How does a binder engage a surface where bulky tryptophans sit among charged arginines and flexible loops? That is the problem posed by this site on a thioredoxin family protein from a Rhodocyclaceae bacterium. All structures and binding outcomes here are computed, and none has been tested by experiment.

Target sequence: MTTDYTPDAIDQALIDAAAGPLLLDFGTNWCGWCRSARPLVDEIVAAHPLLRHVRIEDGPGRRLGRRYRVRHWPTLVLLSGGEERARVVRPGARDDLAPLLAHLDSQPE

Starting nanobody: QVQLVESGGGVVQPGRSLRLSCAASGSISGLNPMGWYRQAPGKQRELVASIIIFDGKTNYADSVKGRFTISRDNSKNTMYLQMNSLKPEDTAVYYCYAARESDDDDDIGGYKYYWGQGTQVTVSS

Numbering runs sequentially along each chain, without an antibody numbering scheme. Every swap is in the binder, and each variant is built on and compared with the incumbent, the best design so far.

What do p.Ser50Lys and p.Tyr113Met do together? Predicted binding is much weaker, and no reliable pose emerges. In the incumbent, CDR2's Ser50 makes no lasting contact, while CDR3's Tyr113 rests against target Pro60 and Trp73. Losing that ring or adding a long cation could be responsible.

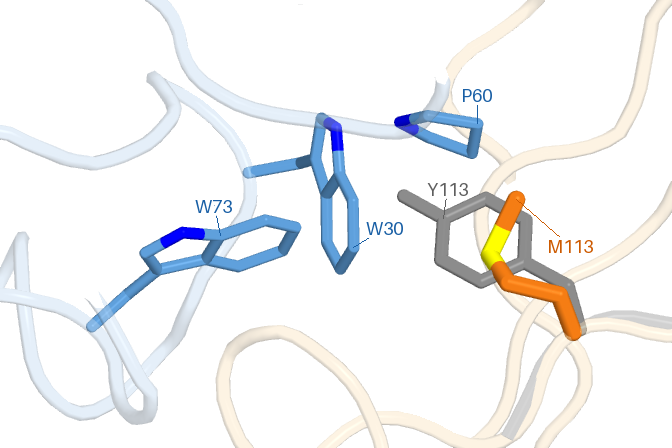
The p.Tyr113Met swap near target Trp30, Pro60 and Trp73, with the old side chain gray, the new one orange and target residues blue. These views use one predicted model apiece and draw its polar contacts as dashes; the text follows the consensus of the predictions, so the two can differ.

How do p.Asp107Glu and p.Gly110Ile fare in CDR3? Predicted affinity falls sharply, and the pose becomes uncertain. Asp107 only grazes target Arg71, but Gly110 hydrogen-bonds to it, backbone to backbone. A branched side chain may disrupt that pairing, though neither swap is tested alone.

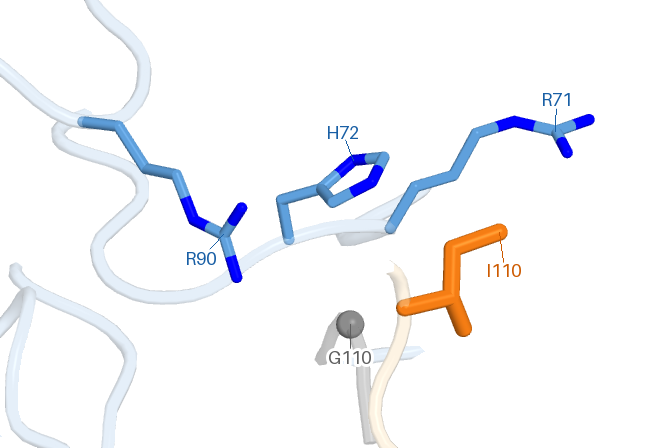
The p.Gly110Ile swap, overlaid on the earlier pose, near target Arg71, His72 and Arg90.

What about p.Asp105Ser with p.Gly110Asn? This variant scores far below the incumbent and cannot be placed reliably. Asp105 merely brushes target Arg71 and His72, so suspicion again falls on replacing Gly110, this time with a polar residue.

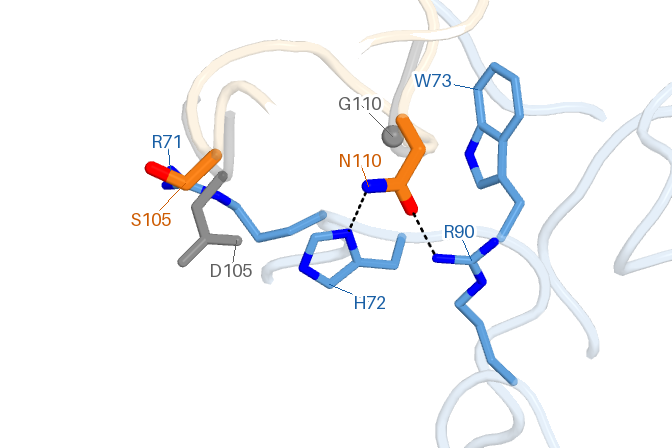
The p.Asp105Ser and p.Gly110Asn swaps near target Arg71, His72, Trp73 and Arg90.

What follows from p.Tyr97Thr, at the base of CDR3? Predicted binding is weaker. Neither side chain contacts the target consistently, and the salt bridge to target Arg71 shifts from binder Asp106 to Asp105. The ring may support the loop, but direct contacts do not explain the result.

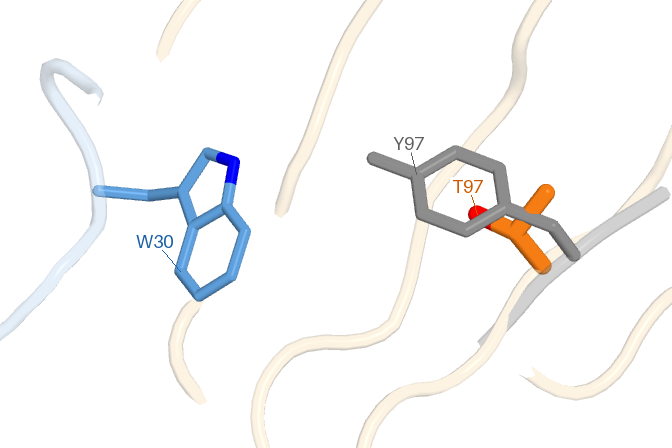
The p.Tyr97Thr swap near target Trp30.

How does p.Asn32Ser in CDR1 combine with p.Phe54Ile in CDR2? Predicted affinity is essentially unchanged, and the incumbent stays. Asn32's faint contact with target Trp30 disappears, and position 54 has no regular partner either way. Binder Asp106 loses its salt bridge to target Arg71, suggesting that this bridge contributes little.

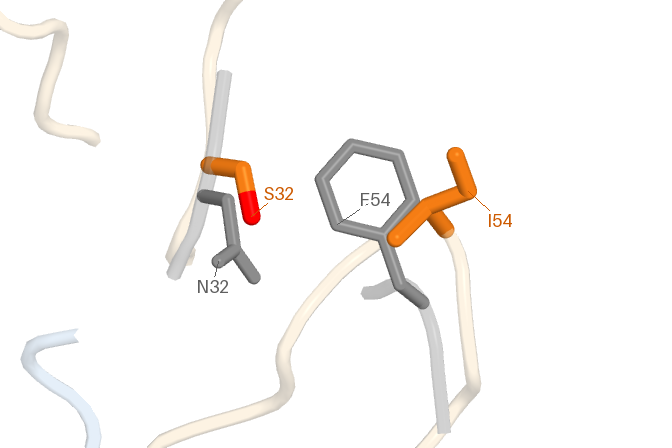
The p.Asn32Ser and p.Phe54Ile swaps, with no target residue close enough to draw.

What happens with p.Ile108Tyr and p.Gly109Pro in CDR3? The pair is predicted to diminish binding greatly, leaving no trustworthy pose. The incumbent's Ile108 lies against target Gly59, Pro60 and Trp73. Gly109 hydrogen-bonds to the backbones of target Arg71 and Trp73, and also to Arg90. Proline lacks an amide hydrogen to donate, and tyrosine adds bulk, so either could interfere.

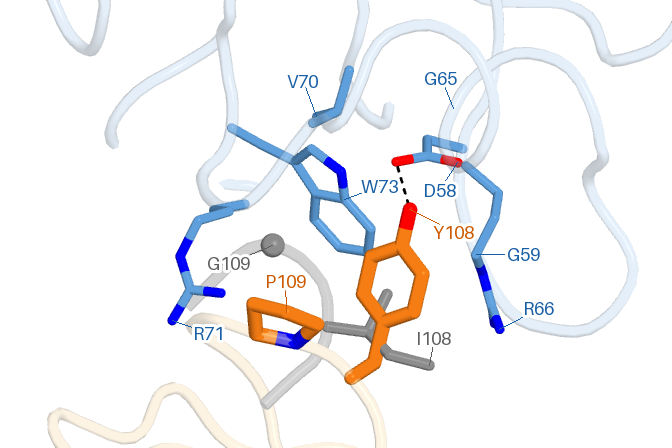
The p.Ile108Tyr and p.Gly109Pro swaps near target Gly59, Arg66, Arg71 and Trp73.

What does p.Gly109Tyr do alone? Predicted affinity is far lower, again with an unresolved pose. Replacing this glycine is therefore sufficient, perhaps because a side chain obstructs its close approach to the target backbone.

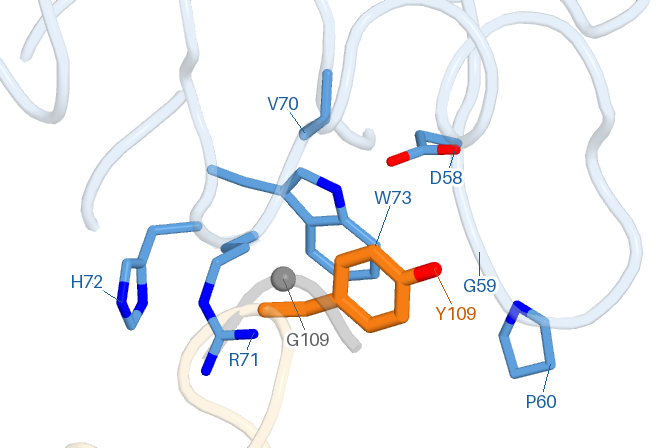
The p.Gly109Tyr swap near target Arg71, His72 and Trp73.

And the smaller swap p.Gly109Ala? Predicted binding is also much weaker, with no dependable pose. Even a methyl group is costly, suggesting that the hydrogen bonds to target Arg71 and Trp73 need either glycine's tiny size or its unusual backbone angles.

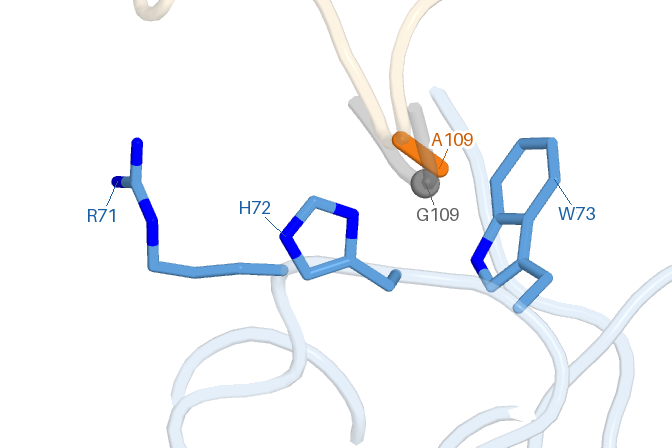
The p.Gly109Ala swap near target Arg71, His72 and Trp73.

Where does p.Ile108Asp lead? Predicted affinity falls. Aspartate still touches target Pro60 and Trp73 and forms a salt bridge with Arg66, but loses Gly59. Binder Tyr111 also gains a hydrogen bond to target Gly32's backbone. These polar gains apparently cannot repay the cost of putting a charge where isoleucine covers a nonpolar patch.

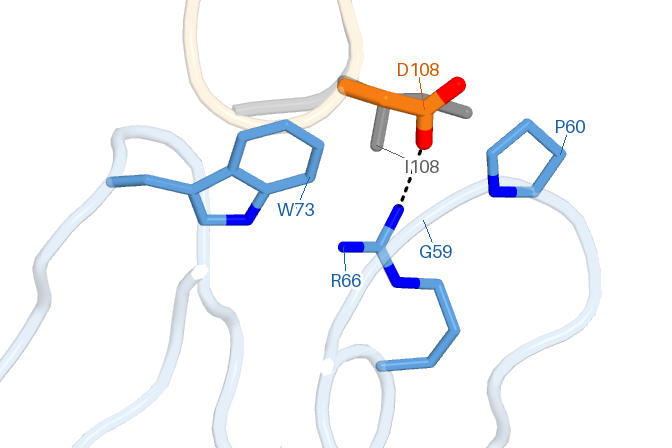
The p.Ile108Asp swap near target Gly59, Pro60, Arg66 and Trp73.

How do p.Asp105Glu and p.Tyr113Phe compare? Predicted binding is stronger, and this variant becomes the incumbent. Phe113 keeps target Pro60 and Trp73 and adds Trp30, while Glu105's backbone hydrogen-bonds to Arg71. Binder Ser50, Ile52 and Asn59 gain contacts with target Trp30, Arg35 and Asn29 respectively, although Asp106 loses its bridge. A ring without a hydroxyl may sit better among the tryptophans, but the swaps cannot be separated.

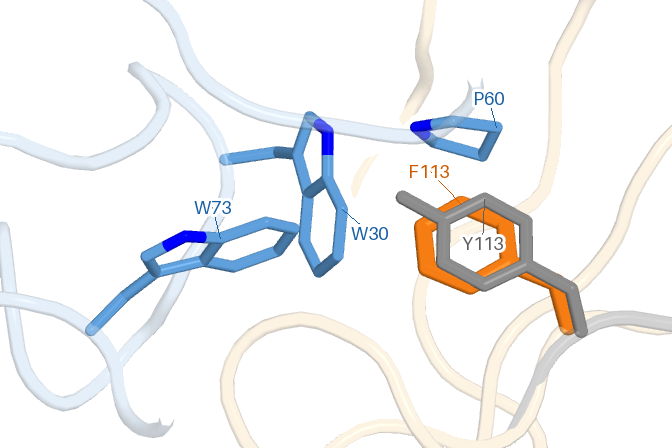
The p.Tyr113Phe swap near target Trp30, Pro60 and Trp73.

What comes of p.Phe54Ile with p.Lys57Ser in CDR2? Predicted affinity rises, and both swaps are carried forward. Lys57 holds a positive charge near target Arg35, whereas serine brushes that arginine without repelling it. Position 54 still has no stable contact, and binder Glu105 loses its hydrogen bond. Relieved repulsion is a plausible explanation, though the serine is never tested alone.

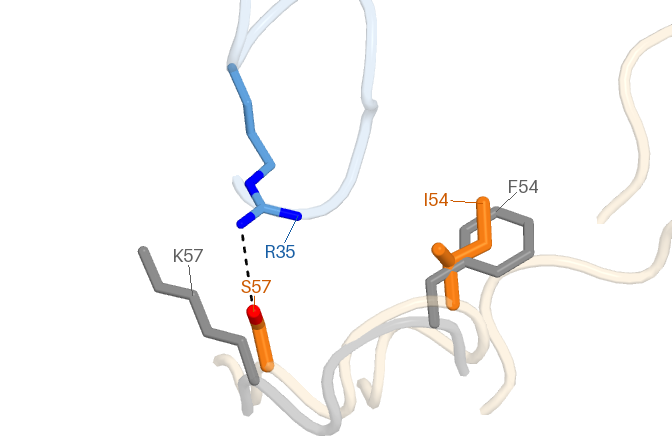
The p.Phe54Ile and p.Lys57Ser swaps, with target Arg35.

What is the effect of p.Gly109Asp with p.Gly110His? The variant scores far below the incumbent and has no convincing pose. Both glycines that pair with the target backbone at Arg71 and Trp73 are gone. Aspartate might seem suited to an arginine-rich site, but charge probably cannot replace that close fit.

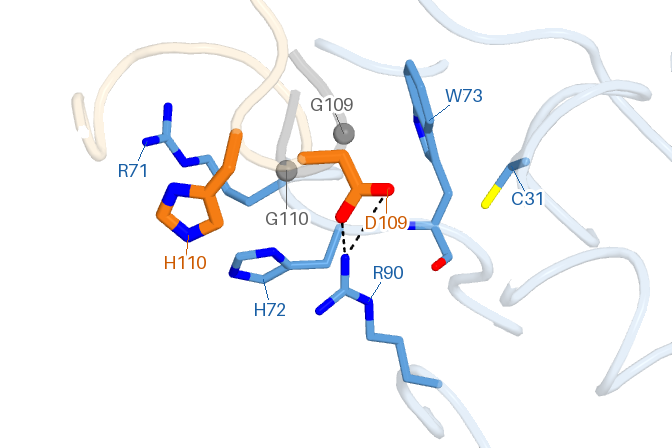
The p.Gly109Asp and p.Gly110His swaps near target Arg71, His72, Trp73 and Arg90.

How do p.Ser50Gly and p.Gly110Lys perform? Predicted affinity drops steeply, and the binder's placement is uncertain. Glycine removes the side chain now resting on target Trp30, while lysine brings bulk and positive charge to the backbone pairing at Arg71. Either may contribute.

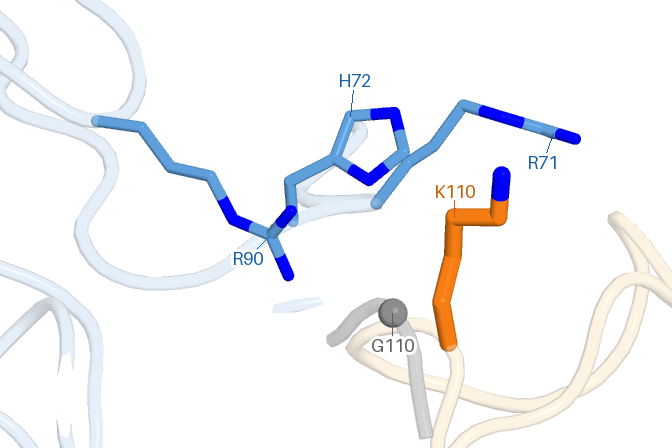
The p.Gly110Lys swap near target Arg71, His72 and Arg90.

What does p.Pro33Val do in CDR1? It is predicted to boost binding and joins the incumbent. Both residues lie against target Trp30, so the contacts alone do not explain the gain. Valine may fit the indole ring better or free the backbone from proline's constraint.

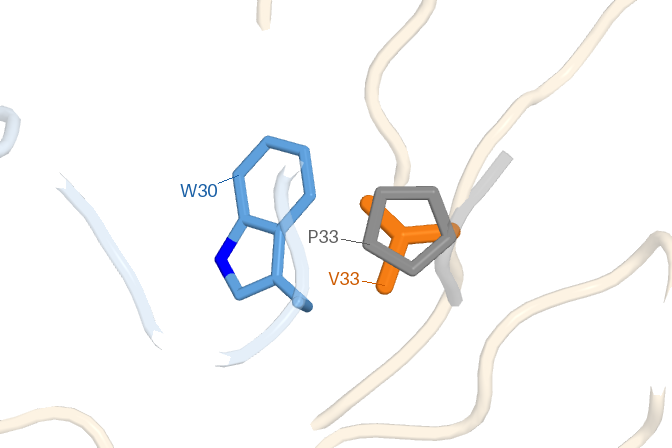
The p.Pro33Val swap beside target Trp30.

What results from p.Ser50Asp? Predicted binding is far weaker. Aspartate still touches target Trp30, but binder Leu47, Asn59 and Glu101 lose their packing against target Glu57, Asn29 and Trp33 respectively. A carboxylate partly shielded from water by the tryptophan may be costly enough to unsettle the surrounding interface.

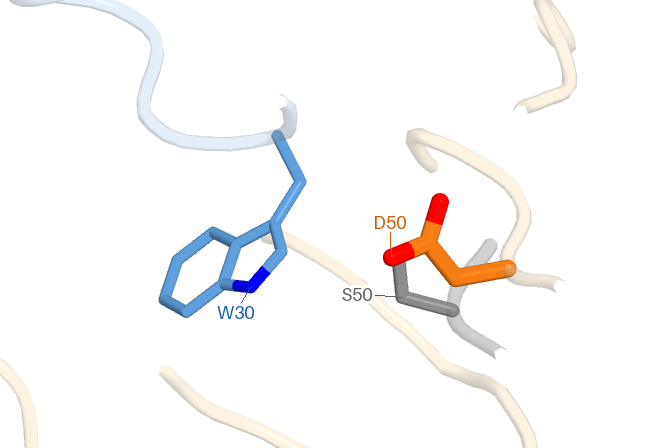
The p.Ser50Asp swap beside target Trp30.

How does p.Tyr97Met fare with p.Gly110Pro? Predicted affinity is much lower. The incumbent's Tyr97 now hydrogen-bonds to target Trp30, which methionine only leans against. Pro110 touches target His72 but loses the backbone bond to Arg71. Binder Tyr37 and Leu47 pick up Trp30, yet contacts with target Glu57, Trp33 and Pro60 are lost, and binder Asp62 approaches the like-charged target Asp4. The binder appears to settle differently, through either swap or both.

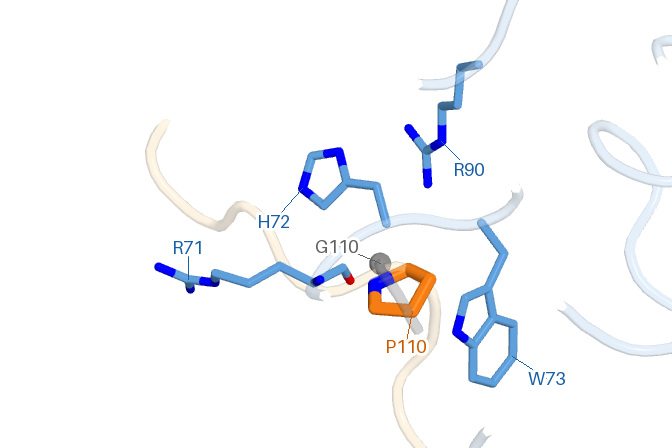
The p.Gly110Pro swap near target Arg71, His72, Trp73 and Arg90.

What about p.Ile108Pro with p.Tyr111Phe? Together they are predicted to diminish binding severely. Phe111 retains tyrosine's contacts with target Trp30, Cys31 and Trp73, but Pro108 exchanges Gly59 and Trp73 for Pro60. Binder Leu47, Ile52 and Trp115 also lose contacts. Proline distorting the loop seems the likelier cause, although the missing hydroxyl may matter too.

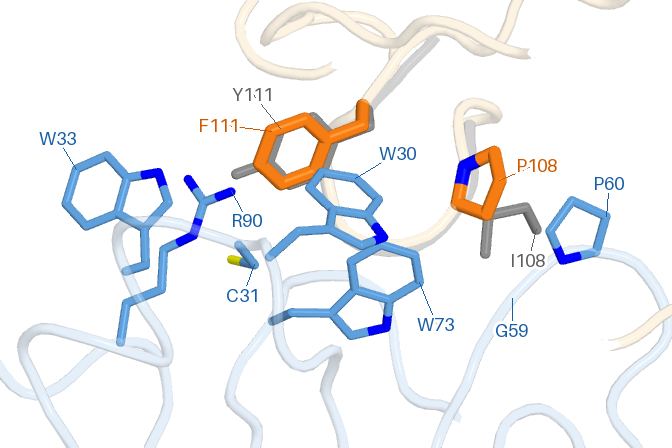
The p.Ile108Pro and p.Tyr111Phe swaps near target Trp30, Cys31, Gly59, Pro60 and Trp73.

What do p.Asp103Ser and p.Glu105Tyr change in CDR3? Predicted affinity holds roughly level, so neither is kept. Position 103 loses a glancing contact with target His72, and position 105 only skims Arg71 either way. These acids appear peripheral.

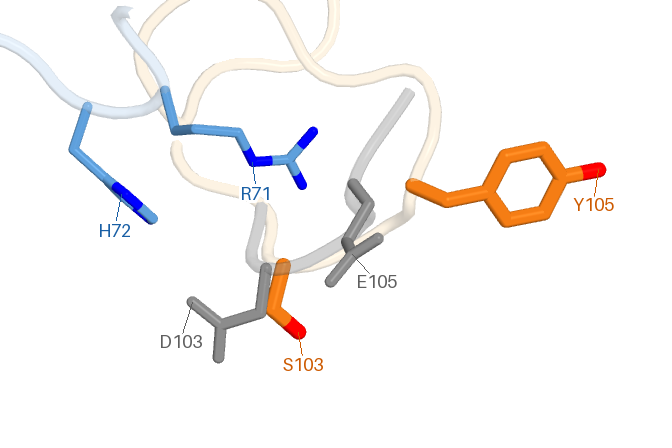
The p.Asp103Ser and p.Glu105Tyr swaps near target Arg71 and His72.

The best design overall carries p.Pro33Val, p.Phe54Ile, p.Lys57Ser, p.Asp105Glu and p.Tyr113Phe. Its predicted binding is far stronger than the starting nanobody's, and its interface is modelled with confidence.

Final nanobody: QVQLVESGGGVVQPGRSLRLSCAASGSISGLNVMGWYRQAPGKQRELVASIIIIDGSTNYADSVKGRFTISRDNSKNTMYLQMNSLKPEDTAVYYCYAARESDDEDDIGGYKFYWGQGTQVTVSS

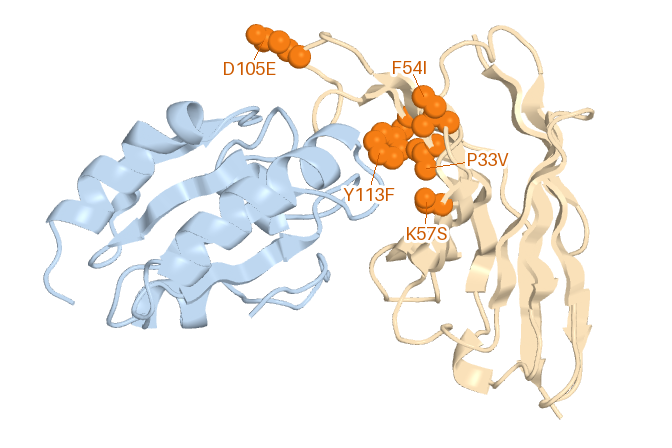
The final complex, with the target pale blue, the binder pale orange and side chains that differ from the start as orange spheres.

The predictions favor a binder that pairs its backbone with target Arg71 and Trp73 through Gly109 and Gly110. Even alanine is costly at 109, and every variant replacing Gly110 fares badly, though always alongside another swap. Around this pairing they favor hydrophobic cover: Ile108 on target Gly59 and Trp73, aromatic Tyr111 and Phe113 against Trp30 and Trp73, and framework Trp115 on Pro60. Target Trp30 is further enclosed by nonpolar Val33 and Ile52, small neutral Ser50 and hydrogen-bonding Tyr97.

Polar partners complete the modelled interface, with binder Asp55 forming a salt bridge to target Arg35, Ser57 hydrogen-bonding to the same arginine, and Glu101 to Trp33. The predictions argue against charge at binder positions 50 and 108, and more tentatively against a cation facing target Arg35 or proline anywhere from 108 to 110.